# Fitting a minibinder to the helical face of Cmr5

This site poses a problem of mixed chemistry. Tryptophan, phenylalanine and leucine side chains lie among arginines, glutamates and a histidine, so a binder has to cover greasy surface while accommodating the charges beside it. The target is Cmr5, a bacterial protein associated with the CRISPR type III-B/RAMP module, and the binder is a helical minibinder of 77 residues.

Target sequence: MASVSFQQTKEQQRAKAAWADVQAVDRKSPEVKRKYRGLVLKLPVMILTNGLGQALAFLKSKGKGDADDPHEIVYAHLQNWLFREIRWTGASQPTLIERVFNTTSETYRQATTEALSYLHWLRRFAEAVLPEPEEE

Starting binder: DEEDEEEDEFDAFIKSHSGPLFQIVDKFMDRLIKVFKKTKNKEAFDKLLEILLKLLGTGKLDEELVKEFEEALKEMQ

A model of the two together, with the target as the first chain:
């Protein structure tokens, strides 16, 4: 039976991945850092209220495919983590948003919970090291 | 305006989907972040964060790691 050590390893992995991702953002311009911080603070509630699919659509709509845009950066961080952690069923789709809209209800729920658990650490680390919008 | 002062829906989600060790470590994380914002001591922050990550990995409230964290946090301040 999967044990407490399995759960511990997963949470530690989430935290380590999130820390690395925030550190990469910490090397970006102040504007990118501030907007990224604002997004990761808001995104978890957006997911809980509107669903993972709607949150991803929001990010893509605002980022408009610009890899340097904070919305696209957040999207990429979620994509990299969820591609690693979720066993996606159905046709192999190249992007996270395509997978989310084409997967089973069970996989969708798993991806949503995993996204929220990962975002907990992103939110904590962003609060720690990225600049606040009000400081300006 | 006052809505931002209440426990948000996400904090409630985390509490309901986490165990007591995770919640204790999360509180230690709060304190670490607060001290880091005052001191800006990144080297100490990285060291303390590693201790908290070790706690998460052990699956229990390891008394030696907690003591190590508390001592290092005092030195950081």
């Amino acid at each position: 039976m999967a044990s407490v050590s399995f759960q511990q390893t997963k949470e530690q992995q989430r935290a380590k991945a999130a820390w690395a991702d925030v550190q990469a953002v910490d090397r970006k311009s102040p504007e990118v850092k501030r907007k990224y911080r604002g997004l990761v603070l808001k995104l978890p509630v957006m997911i809980l209220t509107n669903g993972l699919g709607q949150a991803l659509a929001f990010l893509k709509s605002k980022g408009k495919g610009d890899a340097d845009d904070p919305h696209e950066i957040v999207y990429a961080h979620l994509q990299n983590w969820l591609f690693r952690e979720i066993r996606w069923t159905g046709a192999s789709q190249p992007t996270l948003i395509e997978r989310v809209f084409n997967t089973t209800s069970e996989t969708y729920r798993q991806a949503t919970t995993e996204a929220l658990s990962y975002l907990h650490w992103l939110r904590r680390f962003a609060e720690a090291v990225l600049p606040e919008p009000e400081e300006e | 305006d006052e809505e931002d002062e209440e426990e948000d829906e996400f904090d409630a989600f985390i509490k309901s989907h986490s165990g007591p060790l995770f919640q204790i470590v999360d509180k230690f994380m709060d304190r670490l972040i607060k001290v880091f914002k005052k001191t800006k001591n990144k080297e100490a922050f990285d060291k303390l964060l590693e201790i908290l990550l070790k706690l998460l990995g052990t699956g229990k409230l390891d008394e030696e790691l907690v003591k190590e964290f508390e001592e290092a946090l005092k030195e950081m301040q």

All complexes here are computer models, and the binding outcomes are predictions drawn from them, not measurements. Each design makes one or two swaps in the current lead, the best binder so far, and is compared with it. Swapped residues always belong to the binder.

## Helix 3 and the target's tryptophans

Design 1 swaps Asp8 to Tyr and Leu56 to Tyr in the starting binder. Asp8, in the opening loop, forms a salt bridge with the target's Arg123, while Leu56 in helix 3 rests against the target's Glu11 and Trp121. What is the effect on binding?

Result: Unfavourable; predicted binding suffers, and the starting binder remains the lead. Tyr8 finds no steady partner, although the binder's Glu7 takes over the salt bridge. Tyr56 leaves Trp121 and only grazes the target's Gln8 and Gln12. Lost packing is a plausible cause, but the two swaps cannot be separated.

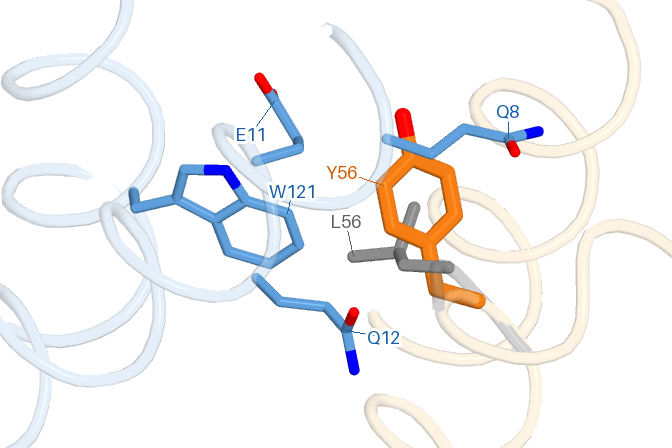
Leu56 to Tyr near the target's Gln8, Glu11, Gln12 and Trp121, with the old side chain gray, the new one orange and target residues blue. The close-ups each come from a single predicted structure, whose polar contacts are dashed; the text follows the consensus of the predictions, so the two can differ.

Design 2 swaps Leu49 to Ile. This helix 3 leucine lies against the target's Trp19 and Phe125. Does the variant gain or lose affinity?

Result: It gains a great deal of predicted affinity and becomes the current lead. Ile49 touches the same rings, and the binder's Asp46 and Lys42 now reach the target's Trp19 and Val129, respectively. Isoleucine branches closer to the backbone and may seat the helix better, though the contacts do not fully explain so large a gain.

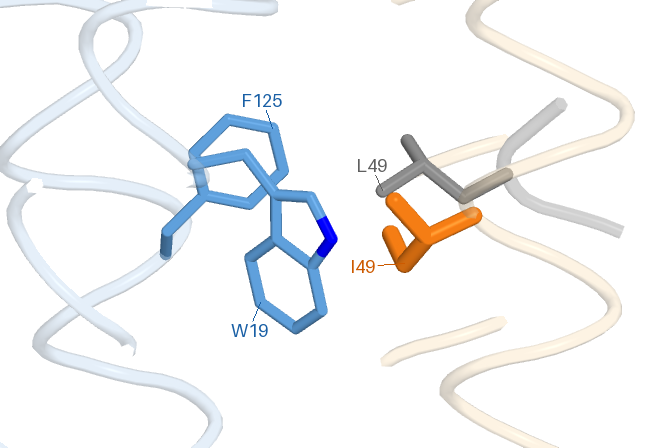
Leu49 to Ile beside the target's Trp19 and Phe125.

## Helices 1 and 2 around the target's His120

Design 3 swaps Phe10 to Leu. The helix 1 ring nestles among the target's Pro44, Leu48, Leu116, His120 and Arg123. Does the swap weaken the interaction?

Result: Yes, the predicted interaction weakens, so Phe10 stays. Leu10 holds on to Pro44 and Leu48 alone. The smaller side chain probably cannot span a patch that a broad, flat ring covers.

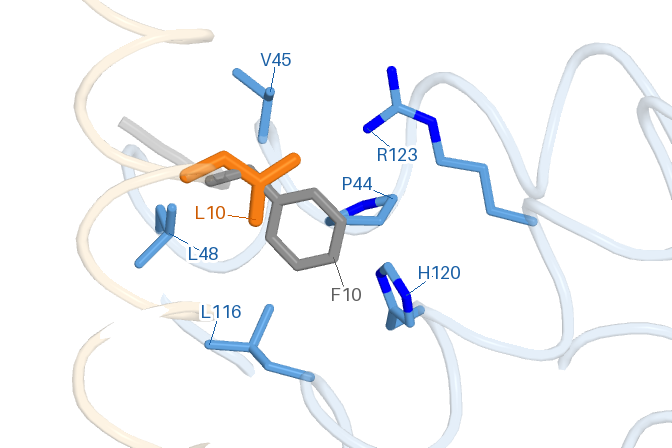
Phe10 to Leu among the target's Pro44, Leu48, Leu116, His120 and Arg123.

Design 4 swaps Phe22 to Met and Thr58 to Lys. Phe22 in helix 2 meets the target's Glu11, His120 and Trp121, whereas Thr58 in helix 3 has no lasting target contact. How would this version's affinity compare with the lead's?

Result: Predicted affinity is higher, and both swaps enter the current lead. Met22 keeps the same partners, and Lys58 stays clear of the target. Flexible methionine may fit between the target's rings more easily, but neither swap is tested alone, so the credit is unassigned.

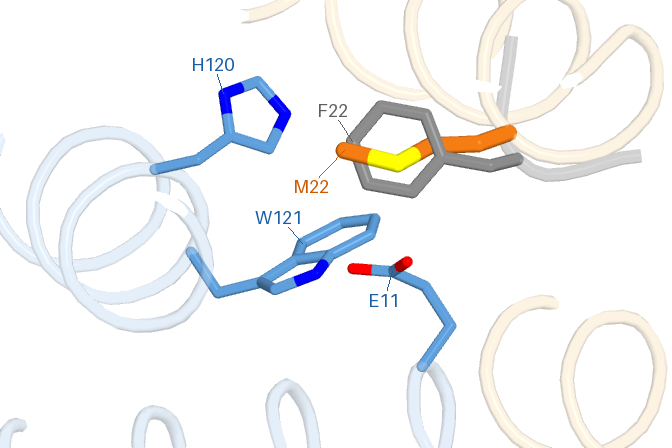
Phe22 to Met beside the target's Glu11, His120 and Trp121.

## Nonpolar patches and their charged borders

Design 5 swaps Leu53 to Phe. In helix 3, Leu53 lies over the target's Ala15 and Lys16 and makes a backbone hydrogen bond to its Gln12. Does this leave binding unchanged?

Result: Yes, predicted binding is about the same, and the lead keeps Leu53. Phe53 retains those contacts and also reaches the target's Trp19 and Phe125. A wider reach does not necessarily bring a benefit.

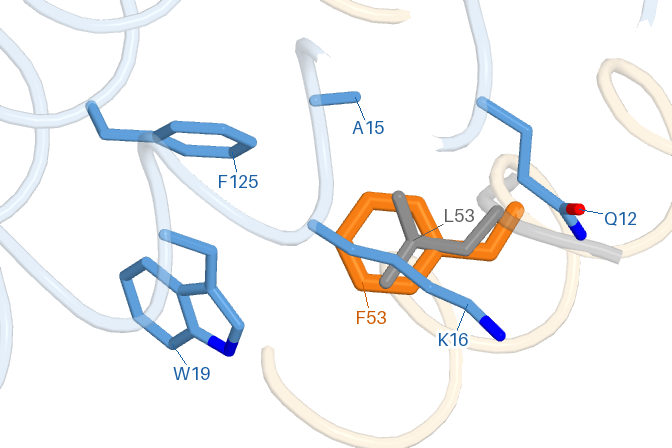
Leu53 to Phe near the target's Gln12, Ala15, Lys16, Trp19 and Phe125.

Design 6 swaps Asp30 to Ile. This helix 2 aspartate forms a salt bridge with the target's Arg124. How is binding affected?

Result: Favourably; predicted binding improves, and this design becomes the current lead. Ile30 packs against Arg124, as now does the binder's Ile33. Arginine has a hydrocarbon stem beneath its charged tip, and covering that stem may be worth more than an exposed ion pair. The binder's Asp26 still supplies a countercharge.

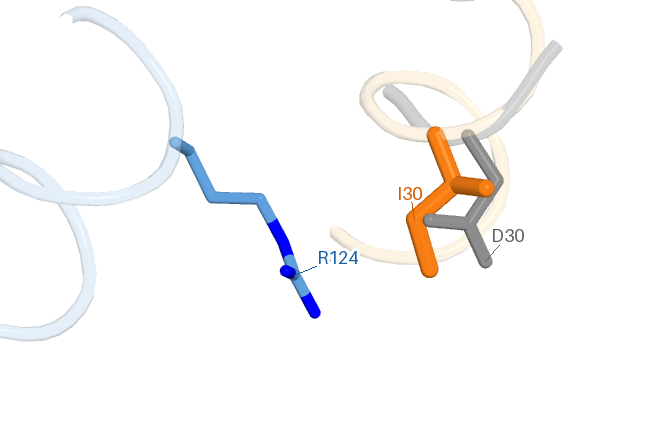
Asp30 to Ile beside the target's Arg124.

Design 7 swaps Glu2 to Phe and Phe10 to Leu. Glu2, in the opening loop, has no steady target partner. Phe10 here contacts the target's Pro44, Leu48, Leu116, Leu119, His120 and Arg123. Is affinity gained or lost?

Result: Predicted affinity is lost, and neither swap is kept. Phe2 makes no lasting contact, and Leu10 lets go of Leu48 and Leu119. The missing contacts differ from those in design 3, but both models suggest that leucine covers only part of this patch. An effect of Phe2 cannot be excluded.

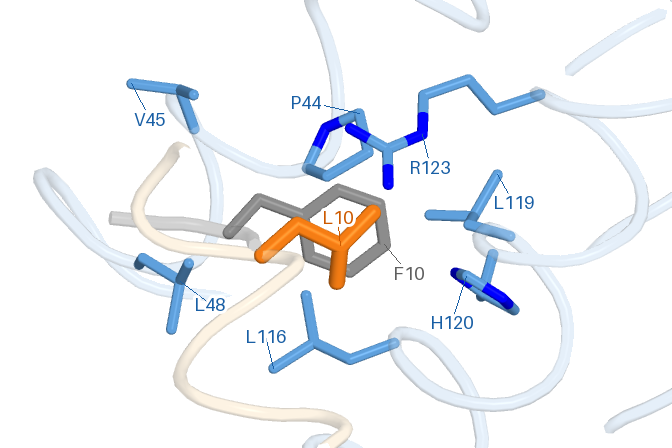
Phe10 to Leu among the target's Pro44, Leu48, Leu116, Leu119, His120 and Arg123.

Design 8 swaps Lys42 to Arg. In the current lead, this helix 3 lysine has no stable contact with the target. Does the swap weaken the interaction?

Result: No, the predicted interaction is essentially unaffected, and Lys42 stays. Arg42 forms a salt bridge with the target's Asp26 and leans on its Val129. Competition from water may leave such a peripheral ion pair with little net value.

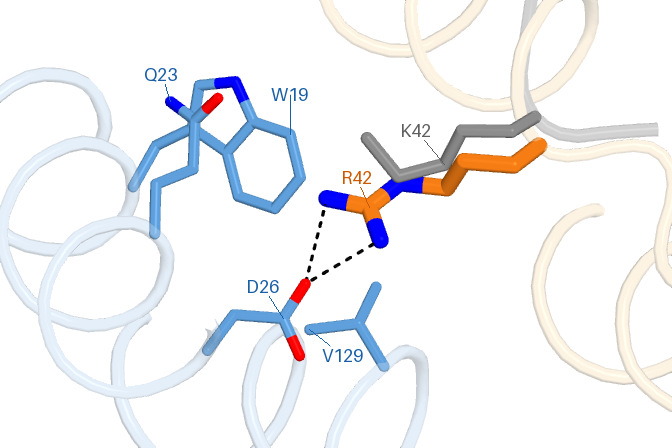
Lys42 to Arg near the target's Trp19, Gln23, Asp26 and Val129.

## Along the target from Trp121 to Ala128

Design 9 swaps Leu56 to Asn. Leu56 now sits against the target's Glu11, Gln12 and Trp121, with a backbone hydrogen bond to its Thr9. How would affinity compare after this one change?

Result: Predicted affinity is far lower, so Leu56 stays. Asn56 still touches Glu11 and Trp121 but loses Gln12 and the hydrogen bond. A polar amide is probably a poor cover for the tryptophan. Together with the tyrosine in design 1, this suggests that both shape and nonpolar character matter here.

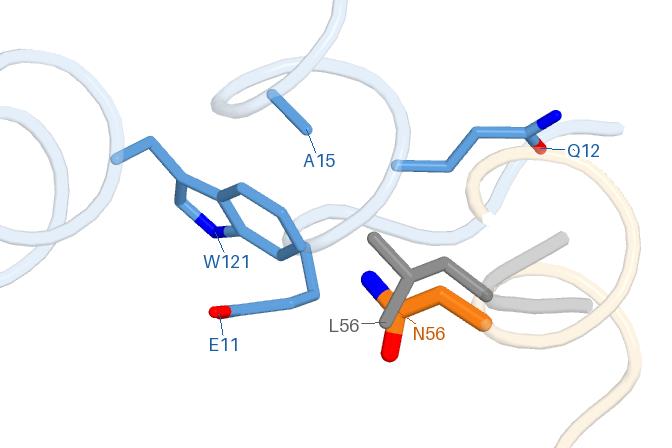
Leu56 to Asn near the target's Glu11, Gln12, Ala15 and Trp121.

Design 10 swaps Ile33 to Val. Ile33 in helix 2 bridges the target's Arg124 and Ala128. Is binding left unchanged?

Result: No, predicted binding goes down, and Ile33 is retained. Val33 reaches Ala128 but not Arg124, and the binder's Lys37 slips off Ala128. Being one carbon shorter probably leaves the arginine stem less covered, which agrees with design 6.

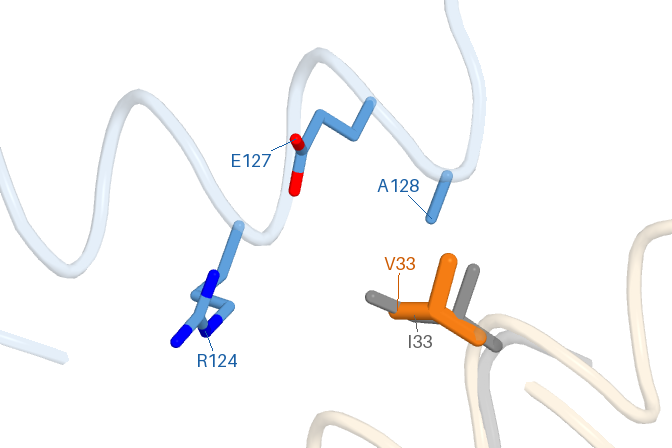
Ile33 to Val beside the target's Arg124, Glu127 and Ala128.

Design 11 swaps Phe36 to Tyr and Lys37 to Ile. Both helix 2 residues touch the target's Ala128. Lys37 also hydrogen-bonds to the backbone of the target's Glu127 and lies near the like charge of its Arg37. What effect does the pair have?

Result: An unfavourable one; predicted binding suffers, and the lead stands. Tyr36 stays on Ala128, while Ile37 has no steady contact. Losing the lysine's hydrogen bond may outweigh any relief of repulsion, although the tyrosine's added hydroxyl could also contribute.

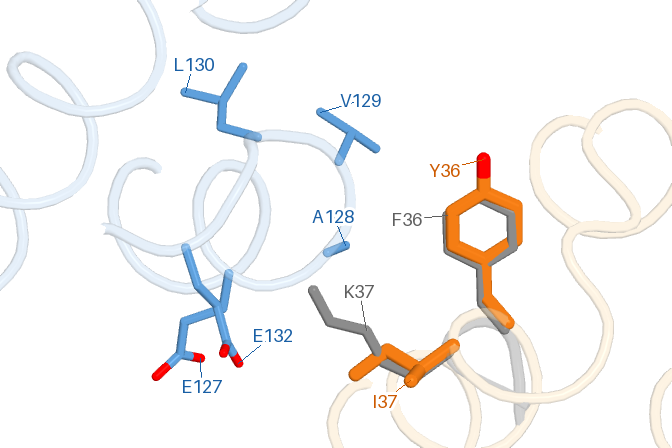
Phe36 to Tyr and Lys37 to Ile near the target's Glu127, Ala128, Val129, Leu130 and Glu132.

## The flanks formed by helices 1 and 3

Design 12 swaps Glu9 to Ile. Glu9 in helix 1 rests on the target's Leu48. Does the binder gain or lose affinity?

Result: Neither; predicted affinity is roughly conserved, and the swap is not adopted. Ile9 keeps Leu48 and adds the target's Val45. This position may be too exposed for extra nonpolar contact to matter.

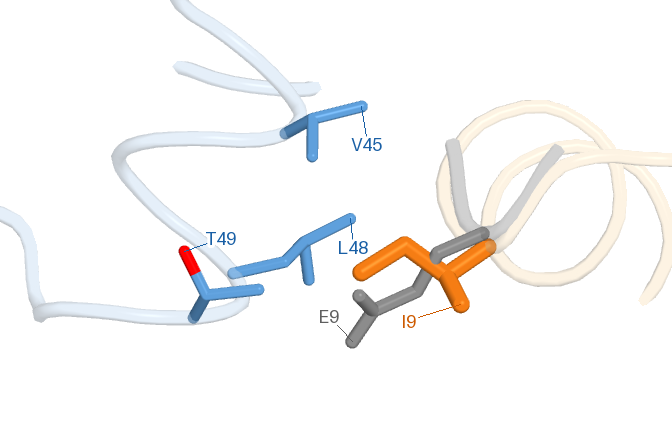
Glu9 to Ile near the target's Val45, Leu48 and Thr49.

Design 13 swaps Leu53 to Phe again, now with Ile30 present. Leu53 still contacts the target's Gln12, Ala15 and Lys16. Is the interaction weakened?

Result: No, it is predicted to be essentially unaffected, and the lead is unchanged. The ring again adds the target's Trp19 and Phe125, while the binder's Phe10, Met22 and Lys37 each shed some packing. These changes may offset one another.

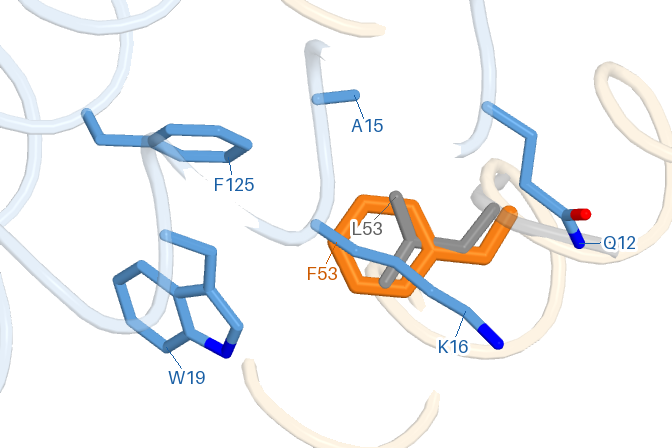
Leu53 to Phe beside the target's Gln12, Ala15, Lys16, Trp19 and Phe125.

Design 14 swaps Gly57 to Tyr. This helix 3 glycine only brushes the target's Thr9 and Gln12. How would such a binder compare with the lead?

Result: Its predicted affinity is much lower, so Gly57 stays. Tyr57 packs against Gln12, which does not itself explain the loss. A bulky ring may crowd a place where the two chains approach closely.

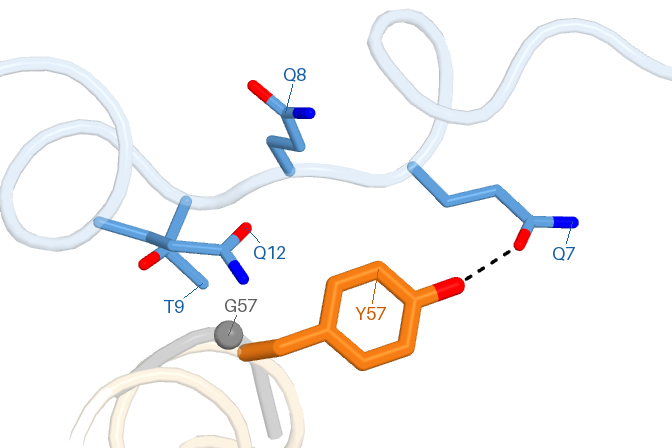
Gly57 to Tyr near the target's Gln7, Gln8, Thr9 and Gln12.

Design 15 swaps Leu53 to Ala. The leucine covers the target's Ala15 and Lys16, and its backbone bonds to the target's Gln12. Does binding stay the same?

Result: No, predicted binding falls sharply, and Leu53 is kept. Ala53 preserves the hydrogen bond but loses the packing. Since phenylalanine is tolerated, the position seems to need a sizeable nonpolar side chain, with leucine already large enough.

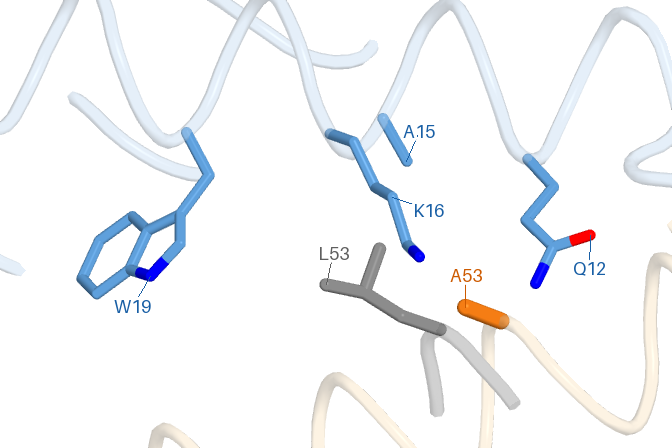
Leu53 to Ala near the target's Gln12, Ala15, Lys16 and Trp19.

Design 16 swaps Glu9 to Asp, shortening the acidic side chain that lies on the target's Leu48. What is the effect?

Result: Neutral; predicted binding is about unaltered, and Glu9 stays. Asp9 scarcely reaches Leu48. With isoleucine also making little difference, this contact appears to contribute little.

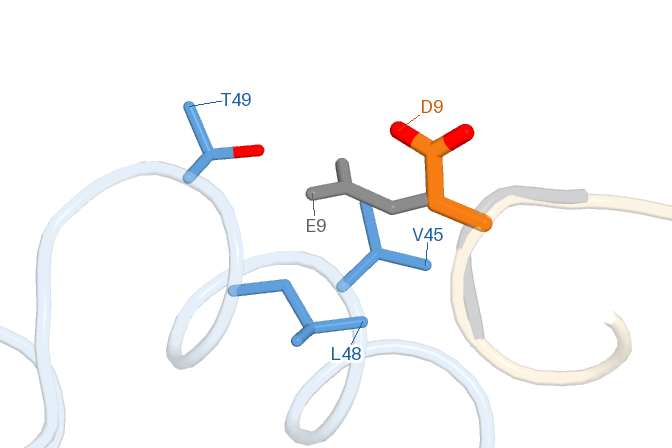
Glu9 to Asp near the target's Val45, Leu48 and Thr49.

Design 17 swaps Glu7 to Asn and Asp46 to Glu. Glu7, in the opening loop, has no steady partner, and Asp46 in helix 3 just skims the target's Trp19. Does this variant gain or lose affinity?

Result: Neither; predicted affinity is about the same, and the lead stands. Asn7 grazes the target's Val45, Glu46 settles against Trp19, and the binder's Lys42 pairs with the target's Asp26. These edge contacts seem to add little, though opposing effects could cancel.

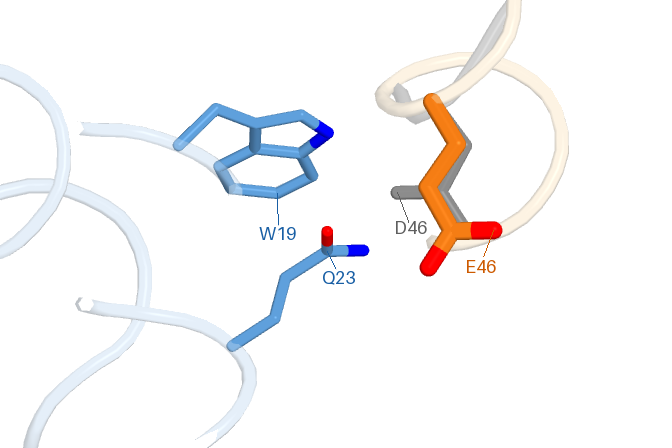
Asp46 to Glu beside the target's Trp19 and Gln23.

## What Cmr5 wants from a binder

The best overall is design 6, which carries Phe22 to Met, Asp30 to Ile, Leu49 to Ile and Thr58 to Lys. It is predicted to bind far better than the starting binder, and its interface is modelled with confidence.

Final binder: DEEDEEEDEFDAFIKSHSGPLMQIVDKFMIRLIKVFKKTKNKEAFDKLIEILLKLLGKGKLDEELVKEFEEALKEMQ

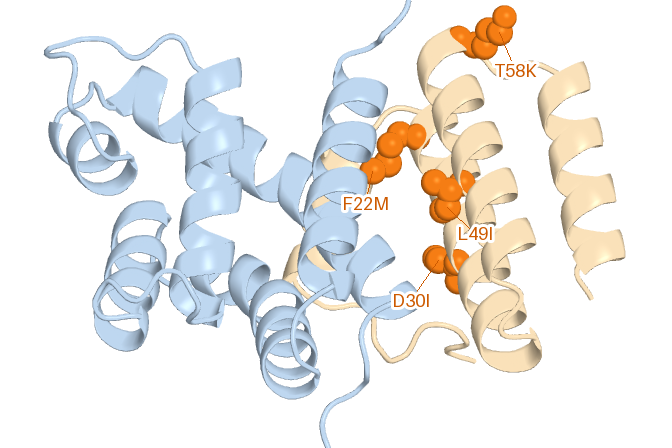
The whole final complex, with the target pale blue, the binder pale orange and the side chains that differ from the start shown as orange spheres.

The predictions favor well-fitted nonpolar side chains on all three binder helices. Helix 1 does best with the ring of Phe10 spanning the patch from the target's Pro44 to its Arg123. On helix 2, Ile30 and Ile33 cover the target's Arg124, while the binder's Asp26 pairs with that charge. Met22 beside the target's Trp121 and Lys37 at its Glu127 backbone are worth keeping, though each is tested only in a double swap. Helix 3 favors isoleucine at 49 against the target's Trp19 and Phe125, leucine or phenylalanine at 53, and leucine at 56.

The models argue against smaller side chains at binder positions 10, 33 and 53, a polar amide at 56, and a bulky ring in place of Gly57. Binder positions 7, 9, 42 and 46 tolerate the swaps tried, but extra contacts there bring no clear predicted gain.